# Designing a minibinder against ribosomal protein uL10

This site on uL10, a large ribosomal subunit protein from Bacillota, is a long, leucine-rich helical surface with charged residues at both ends. A binder has to cover the greasy stretch with side chains of the right shape while accommodating the polar groups around it. The starting design is an 87-residue minibinder that meets the site with two helices.

Target sequence: MSAESIKLKEQQVAEYAEKFGKAKSVVLVDYRGLTVAEDTAMRNEMRKAGVEYKVVKNRLMARAFAAAGIPGFDVIEGPTAVAVSYDDAVAPSKIVVDTVKKTNDKIAVKGGVVEGKVMDANGIKTVATIPAKPVLVAQLLGMLQSPLRGLAVALSEIAKKKEA

Starting binder: GKEELEEEKMELKMAMRMLRIKKKEDKRLKKAAKKAFKKLGGDEEVEEVREEFFEQLGLQFPIIDILLTILERELAKVEEAIEEANN

Modelled complex:
């Protein structure tokens, strides 16, 4: 690796570290699987929402997260794209998760960072469900309680079976 | 107008209060659930439900914190707008 190549990579690390530090949300995507038409449609939605979307080398991304003080991305496997928003905590998650559903899982969420919280794929899926107007208390509580309510019912049924 | 801003301020504060209460309730639920699952034993069916339950419950803590951060920013904007309207 030449000295000039090393300098360029260090500049890119610094650039992305600044972006990740300023971002309200960052979502990592395994992007391989989309047709050209599907990829164009997703990129159009990203553009409309002001979300920056770019394929970034994993080592560069890992170094950038570390430089930004964001833990948990020391090892990223497979080709990865990053969706970044500086003004919307939900939009990158929403667009990517919608694309996963629309394309029958041709792409996958690898995780992300939302409002300084490191999230795995399930966390990003949950962020994608945050309503556009989060002041609506009933929607917020319903979003949080529904999965737990279902599991509590399943547990109660298991307990009944054991007592019979 | 200013009346609409005051109403939005009250709605944001209510949402934040409810989220803080939910977080406290989730902490209590986590403790109570650990005790309950200990009593049920460890067969495969119970272990599967237990793992999924604590995964879902565990997600609620960072999600509530994200929501509080978003609402705090919105509240700050509304409070600034009200202050400007009073000048």
């Amino acid at each position: 690796m030449s000295a000039e190549s090393i300098k360029l990579k260090e500049q890119q690390v610094a650039e992305y570290a600044e972006k990740f530090g300023k971002a309200k949300s960052v979502v990592l995507v395994d992007y391989r699987g989309l047709t050209v038409a599907e990829d164009t449609a997703m990129r159009n939605e990203m553009r409309k929402a002001g979300v920056e979307y770019k394929v970034v080398k994993n080592r560069l991304m890992a170094r950038a997260f570390a430089a930004a003080g964001i833990p948990g991305f020391d090892v990223i496997e497979g080709p990865t794209a990053v969706a970044v928003s500086y003004d919307d905590a939900v939009a990158p998650s929403k667009i990517v998760v919608d694309t996963v559903k629309k394309t029958n899982d041709k792409i996958a969420v690898k995780g992300g960072v939302v409002e300084g919280k490191v999230m795995d794929a399930n966390g990003i899926k949950t962020v994608a469900t945050i309503p556009a107007k989060p002041v609506l208390v009933a929607q917020l509580l319903g979003m949080l309680q529904s999965p737990l309510r279902g599991l509590a019912v399943a547990l109660s049924e298991i307990a009944k079976k054991k007592e019979a | 107008g200013k009346e609409e801003l005051e109403e939005e301020k009250m709605e944001l504060k209510m949402a934040m209060r409810m989220l803080r209460i939910k977080k406290k309730e989730d902490k209590r639920l986590k403790k109570a659930a650990k005790k309950a699952f200990k009593k049920l034993g460890g067969d495969e069916e119970v272990e599967e439900v237990r793992e999924e339950f604590f995964e879902q419950l565990g997600l609620q803590f960072p999600i509530i914190d994200i929501l509080l951060t978003i609402l705090e920013r919105e509240l700050a904007k509304v409070e600034e707008a009200i202050e400007e309207a009073n000048n």

Every structure and every effect on binding described here is a computed estimate, and none has been measured. Each mutant is compared with the parent sequence, meaning the best design up to that point. Target residues are labelled as such, and all others belong to the binder.

## 1. I70L

I70L leaves predicted binding about the same. In the second helix, I70 rests against target A89, whereas leucine only grazes target A89, E115, I130 and P134. Either isomer seems acceptable here, and the parent sequence keeps isoleucine.

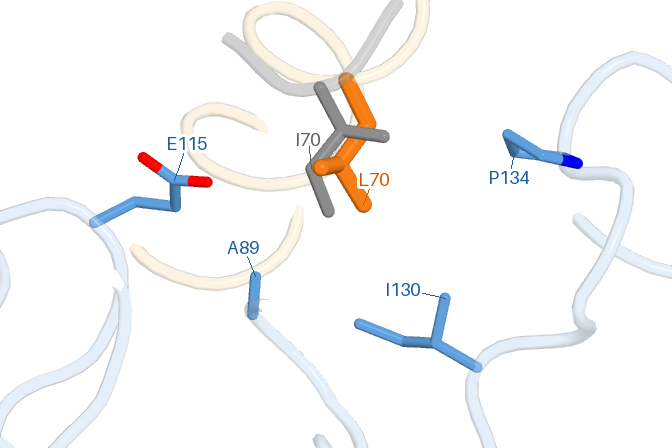
I70L beside target A89, E115, I130 and P134, with the old side chain in gray, the new one in orange and target residues in blue. Here and below, any dashes link polar atoms that lie close in one sampled model; a bond that most other predictions lack is treated as absent in the text.

## 2. T69N and L71Q

With T69N and L71Q, the mutant is predicted to bind more tightly. Position 69 lies against target E115 before and after, while position 71 trades a nonpolar contact with target P134 for a hydrogen bond to its backbone. That bond may explain the gain, although neither swap is tested alone. Both enter the parent sequence.

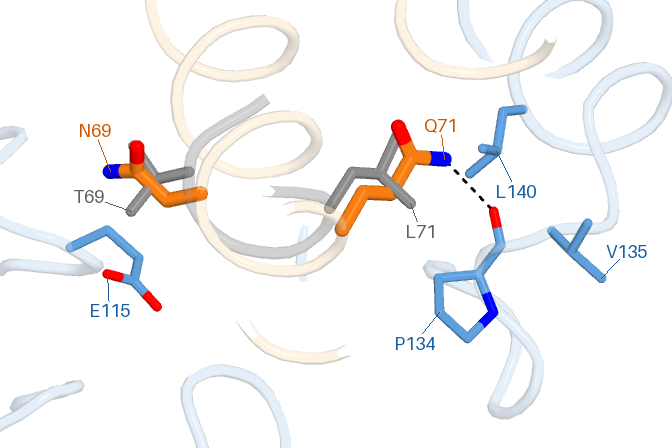
L71Q and T69N with target E115, P134, V135 and L140.

## 3. A15M and D26N

Together, A15M and D26N make no clear difference in silico. In the first helix, methionine meets target V137 just as alanine does, and N26 brushes target Q145 where aspartate has no stable partner. Nonpolar contacts elsewhere are both gained and lost, perhaps cancelling out. The parent sequence is unchanged.

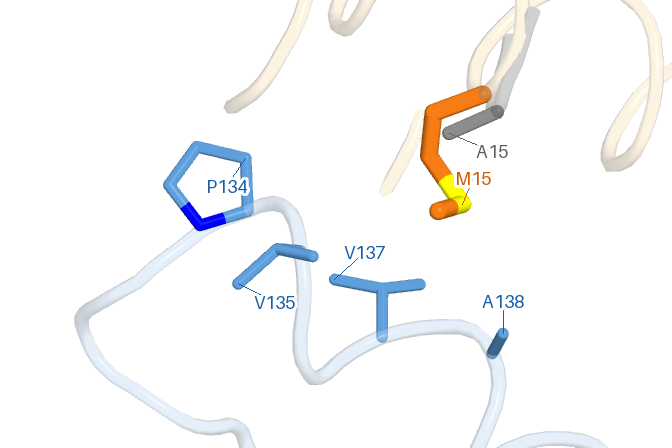
A15M with target P134, V135, V137 and A138.

## 4. A15M, D26N and Q60V

The combination of A15M, D26N and Q60V outperforms the parent sequence in silico. Valine stays against target L144 but gives up glutamine's hydrogen bond to that residue's backbone, which Q56 now supplies. N26 forms a hydrogen bond to target Q145, M15 still meets target V137, and I64 gains contact with target L141.

Only Q60V separates this mutant from mutant 3, so it earns the credit in this background. A compact nonpolar side chain plausibly suits the leucine-rich surface while leaving the backbone available to Q56. All three swaps are kept.

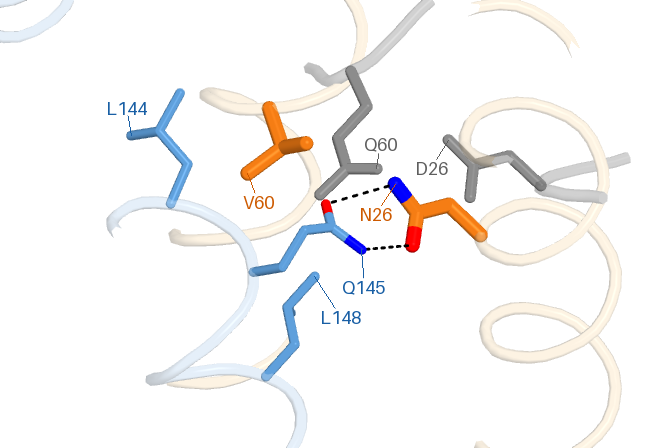
Q60V and D26N with target L144, Q145 and L148.

## 5. L57F

L57F is predicted to impair binding severely. Either side chain reaches target L148 from the second helix, but with phenylalanine present, F53 loses target L148, K22 loses target L141, and the bond from N26 to target Q145 disappears. The larger ring may push its neighbours out of position. Leucine stays.

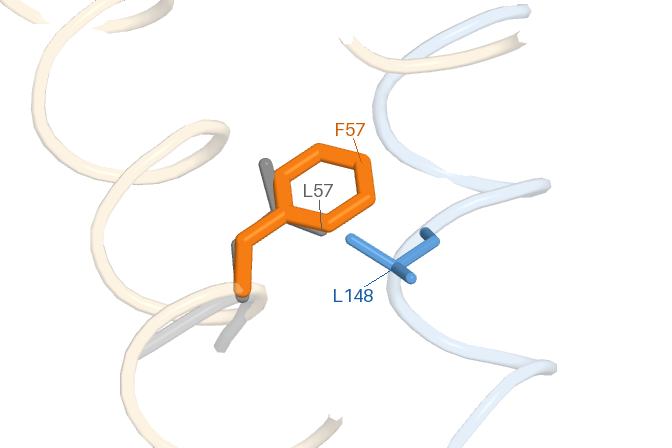
L57F with target L148.

## 6. E52I

The E52I mutant underperforms by a wide margin in silico and is set aside. Glutamate lies against target L151, presumably through its methylene groups, while isoleucine finds no lasting contact. Nearby, Q56 loses both target P147 and its hydrogen bond to the backbone of target L144. Reach and flexibility may matter more here than hydrophobicity.

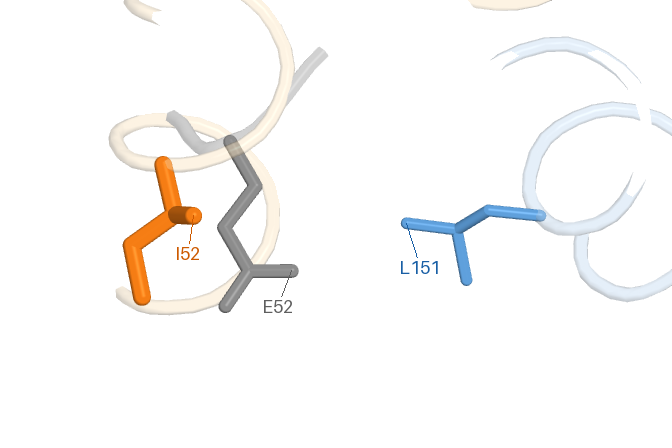
E52I with target L151.

## 7. V60S

With V60S, the design is predicted to bind more weakly. Serine loses valine's contact with target L144, and Q56 no longer bonds to that residue's backbone. Since valine fares better than both glutamine and serine, this position appears to prefer a nonpolar group large enough to reach the target leucine. V60 is retained.

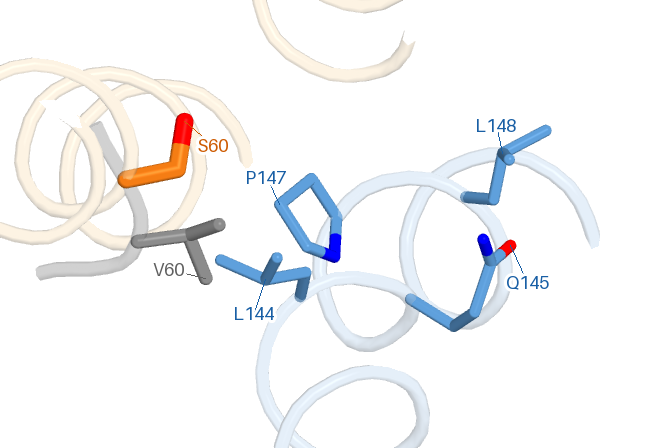
V60S with target L144, Q145, P147 and L148.

## 8. M18F, K22D and R73H

M18F, K22D and R73H together greatly impair predicted binding. In the parent sequence, M18 and K22 both touch target L141, and R73 forms a salt bridge with target E115 despite lying near the like charge of target K24. The mutant cannot be placed reliably on the target, so its contacts are unknown. Histidine, shorter and mostly neutral, would probably lose the salt bridge, but no single swap can be blamed. None is kept.

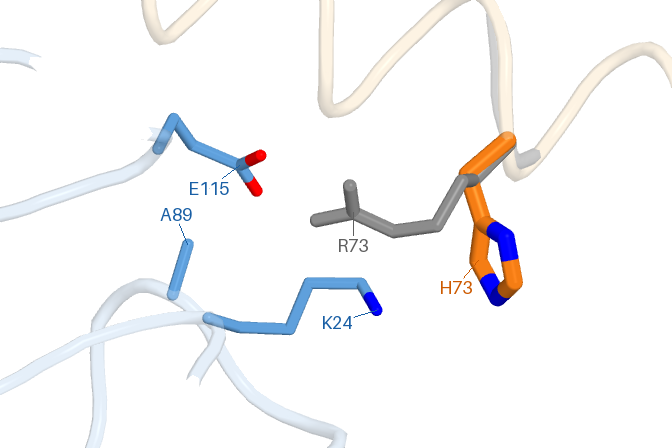
R73H, overlaid on the parent's pose, with target K24, A89 and E115.

## 9. Q56I, L59Y and D65Q

A mutant carrying Q56I, L59Y and D65Q is predicted to bind far more weakly. I56 still touches target L148, but its side chain cannot donate a hydrogen bond to the backbone of target L144. Y59 only skims target T126, where leucine sits closely, and Q65 stays beside target K117 without aspartate's salt bridge. The lost polar pairings are a plausible cause, though the swaps are not separated. The parent sequence stands.

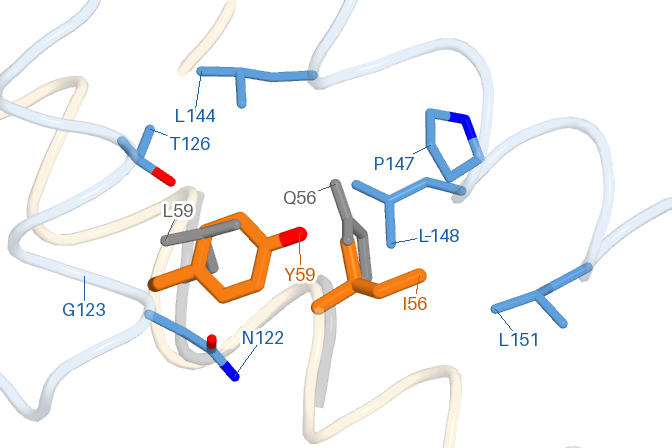
Q56I and L59Y with target G123, T126, L144, P147 and L148.

## 10. I64W and I66V

Pairing I64W with I66V sharply weakens predicted binding, and both are dropped. In the parent sequence, I64 meets target L141, and I66 nestles among target V114, E115, K117 and M119. No dependable bound arrangement emerges for the mutant. Tryptophan could crowd one patch, or valine could underfill the other.

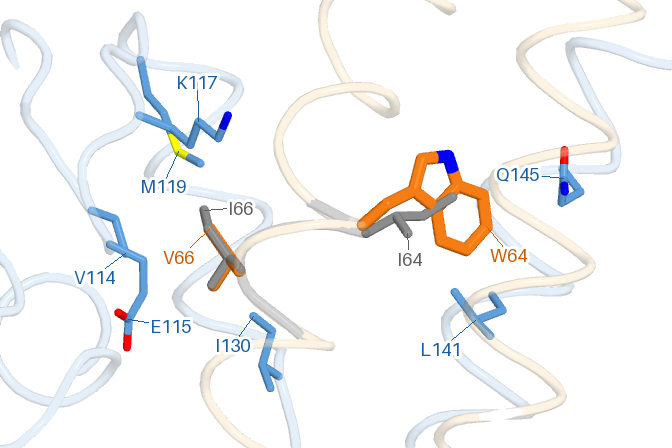
I66V and I64W with target V114, E115, K117, M119 and L141.

## 11. L12A, D43L and E45P

With L12A, D43L and E45P, the design underperforms badly in silico. Beforehand, L12 touches target P134, D43 in the loop pairs with the charge of target K162, and E45 leans on target I158. The mutant's position is too uncertain to assign contacts. Lost nonpolar surface, a lost salt bridge and a proline early in the second helix could each contribute. The swaps are discarded.

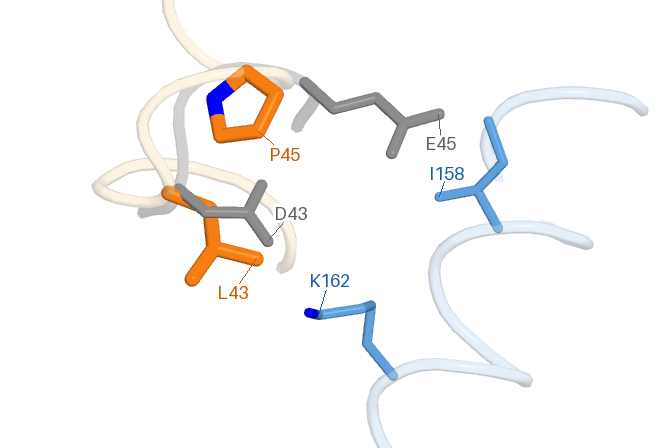
D43L and E45P with target I158 and K162.

## 12. M18Q, V49A and L57F

M18Q, V49A and L57F are jointly predicted to impair binding heavily. In the parent sequence, M18 contacts target A138 and L141, V49 lightly touches target L151, L155 and I158, and L57 meets target L148. None of the replacements holds a steady contact, and none is adopted. L57F is already very costly alone, so this says little about the other two swaps.

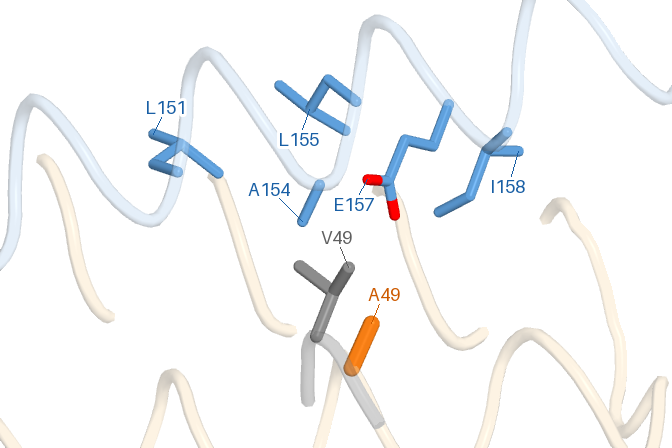
V49A with target L151, A154, L155, E157 and I158.

## 13. L67I

L67I is predicted to improve binding and joins the parent sequence. Both isomers sit against target I130 and V137, so the local contacts do not explain the gain. L19 also picks up target L141, but that happens in several underperforming mutants too. Branching closer to the backbone may simply fit this spot better.

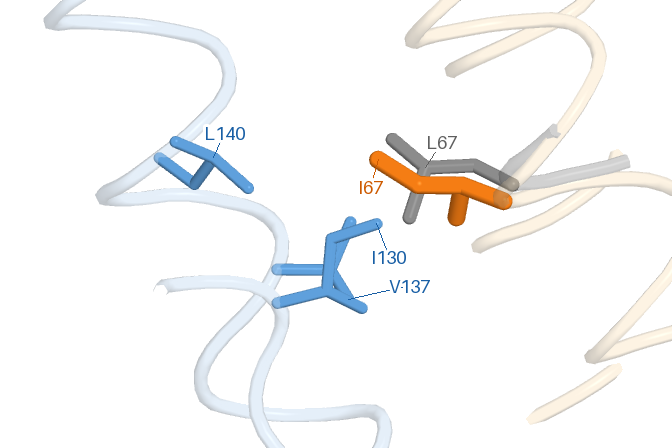
L67I with target I130, V137 and L140.

## 14. I67F

Much weaker binding is predicted for I67F. Phenylalanine keeps the same partners, target I130 and V137, while M15 exchanges target A138 for target P134. All three side chains tried at position 67 are hydrophobic, so shape is the likelier distinction, with the flat, bulky ring fitting least well. Isoleucine remains.

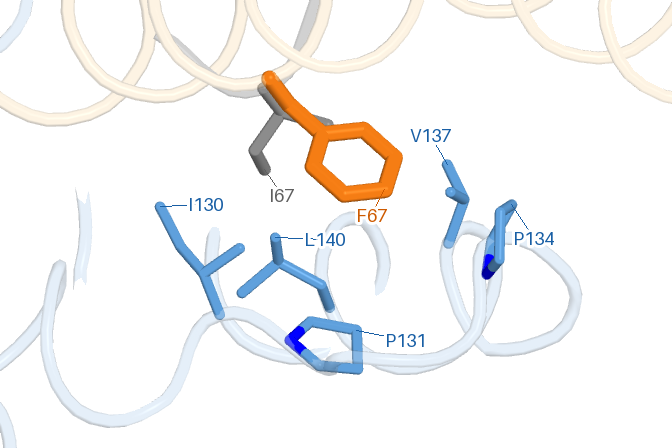
I67F with target I130, P131, P134, V137 and L140.

## 15. F37W, E45R and N69F

The mutant with F37W, E45R and N69F strongly underperforms in silico and is not carried forward. In the parent sequence, F37 covers target L155, E45 touches target I158 and forms a salt bridge with target K161, and N69 adjoins target E115. The prediction does not settle on a trustworthy complex for the mutant. Arginine facing a lysine is one possible penalty, and added aromatic bulk is another.

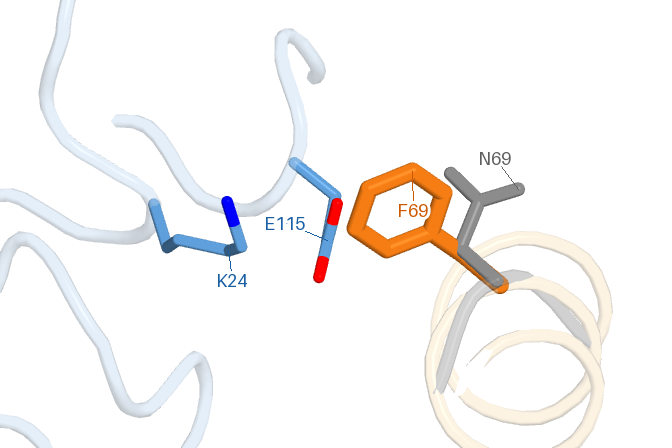
N69F, overlaid on the parent's pose, with target K24 and E115.

## The resulting design

The best design overall is mutant 13, which carries A15M, D26N, Q60V, L67I, T69N and L71Q. It far outperforms the starting binder in silico, and its interface is modelled with confidence.

Final binder: GKEELEEEKMELKMMMRMLRIKKKENKRLKKAAKKAFKKLGGDEEVEEVREEFFEQLGLVFPIIDIILNIQERELAKVEEAIEEANN

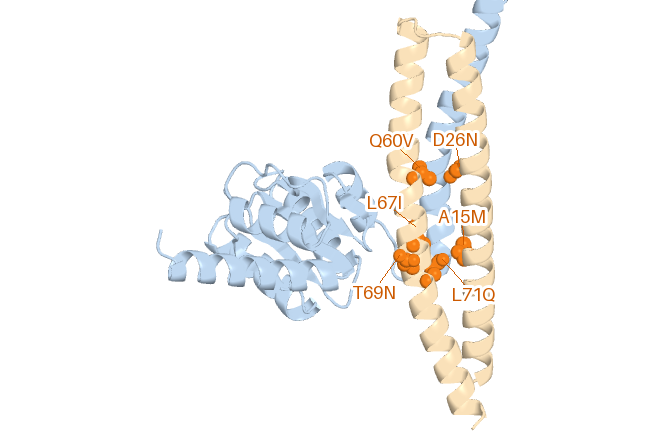
The whole final complex, with the target in pale blue, the binder in pale orange and side chains that differ from the start as orange spheres.

## What this target wants from a binder

The predictions favor closely fitted aliphatic side chains along the second helix. The clearest cases are leucine at 57 against target L148, valine at 60 against target L144, and isoleucine at 67 against target I130 and V137. F37, F53, L59, I63, I64 and I66 extend this nonpolar face, although their individual contributions are untested.

Around that face, the favored design keeps E52 against target L151, with hydrogen bonds from Q56 to the backbone of target L144 and from N26 to target Q145. Salt bridges flank the site, linking D43 and E45 to target K162 and K161 at one end, and D65 and R73 to target K117 and E115 at the other. Support for these bridges comes only from modelled contacts and combined swaps. N69 and Q71 are favored as a pair, though the Q71 hydrogen bond is not among the final contacts.

The predictions argue against phenylalanine at 57 or 67, serine or glutamine at 60, and isoleucine at 52. Even on this greasy surface, they favor a matching shape over extra bulk or hydrophobicity alone.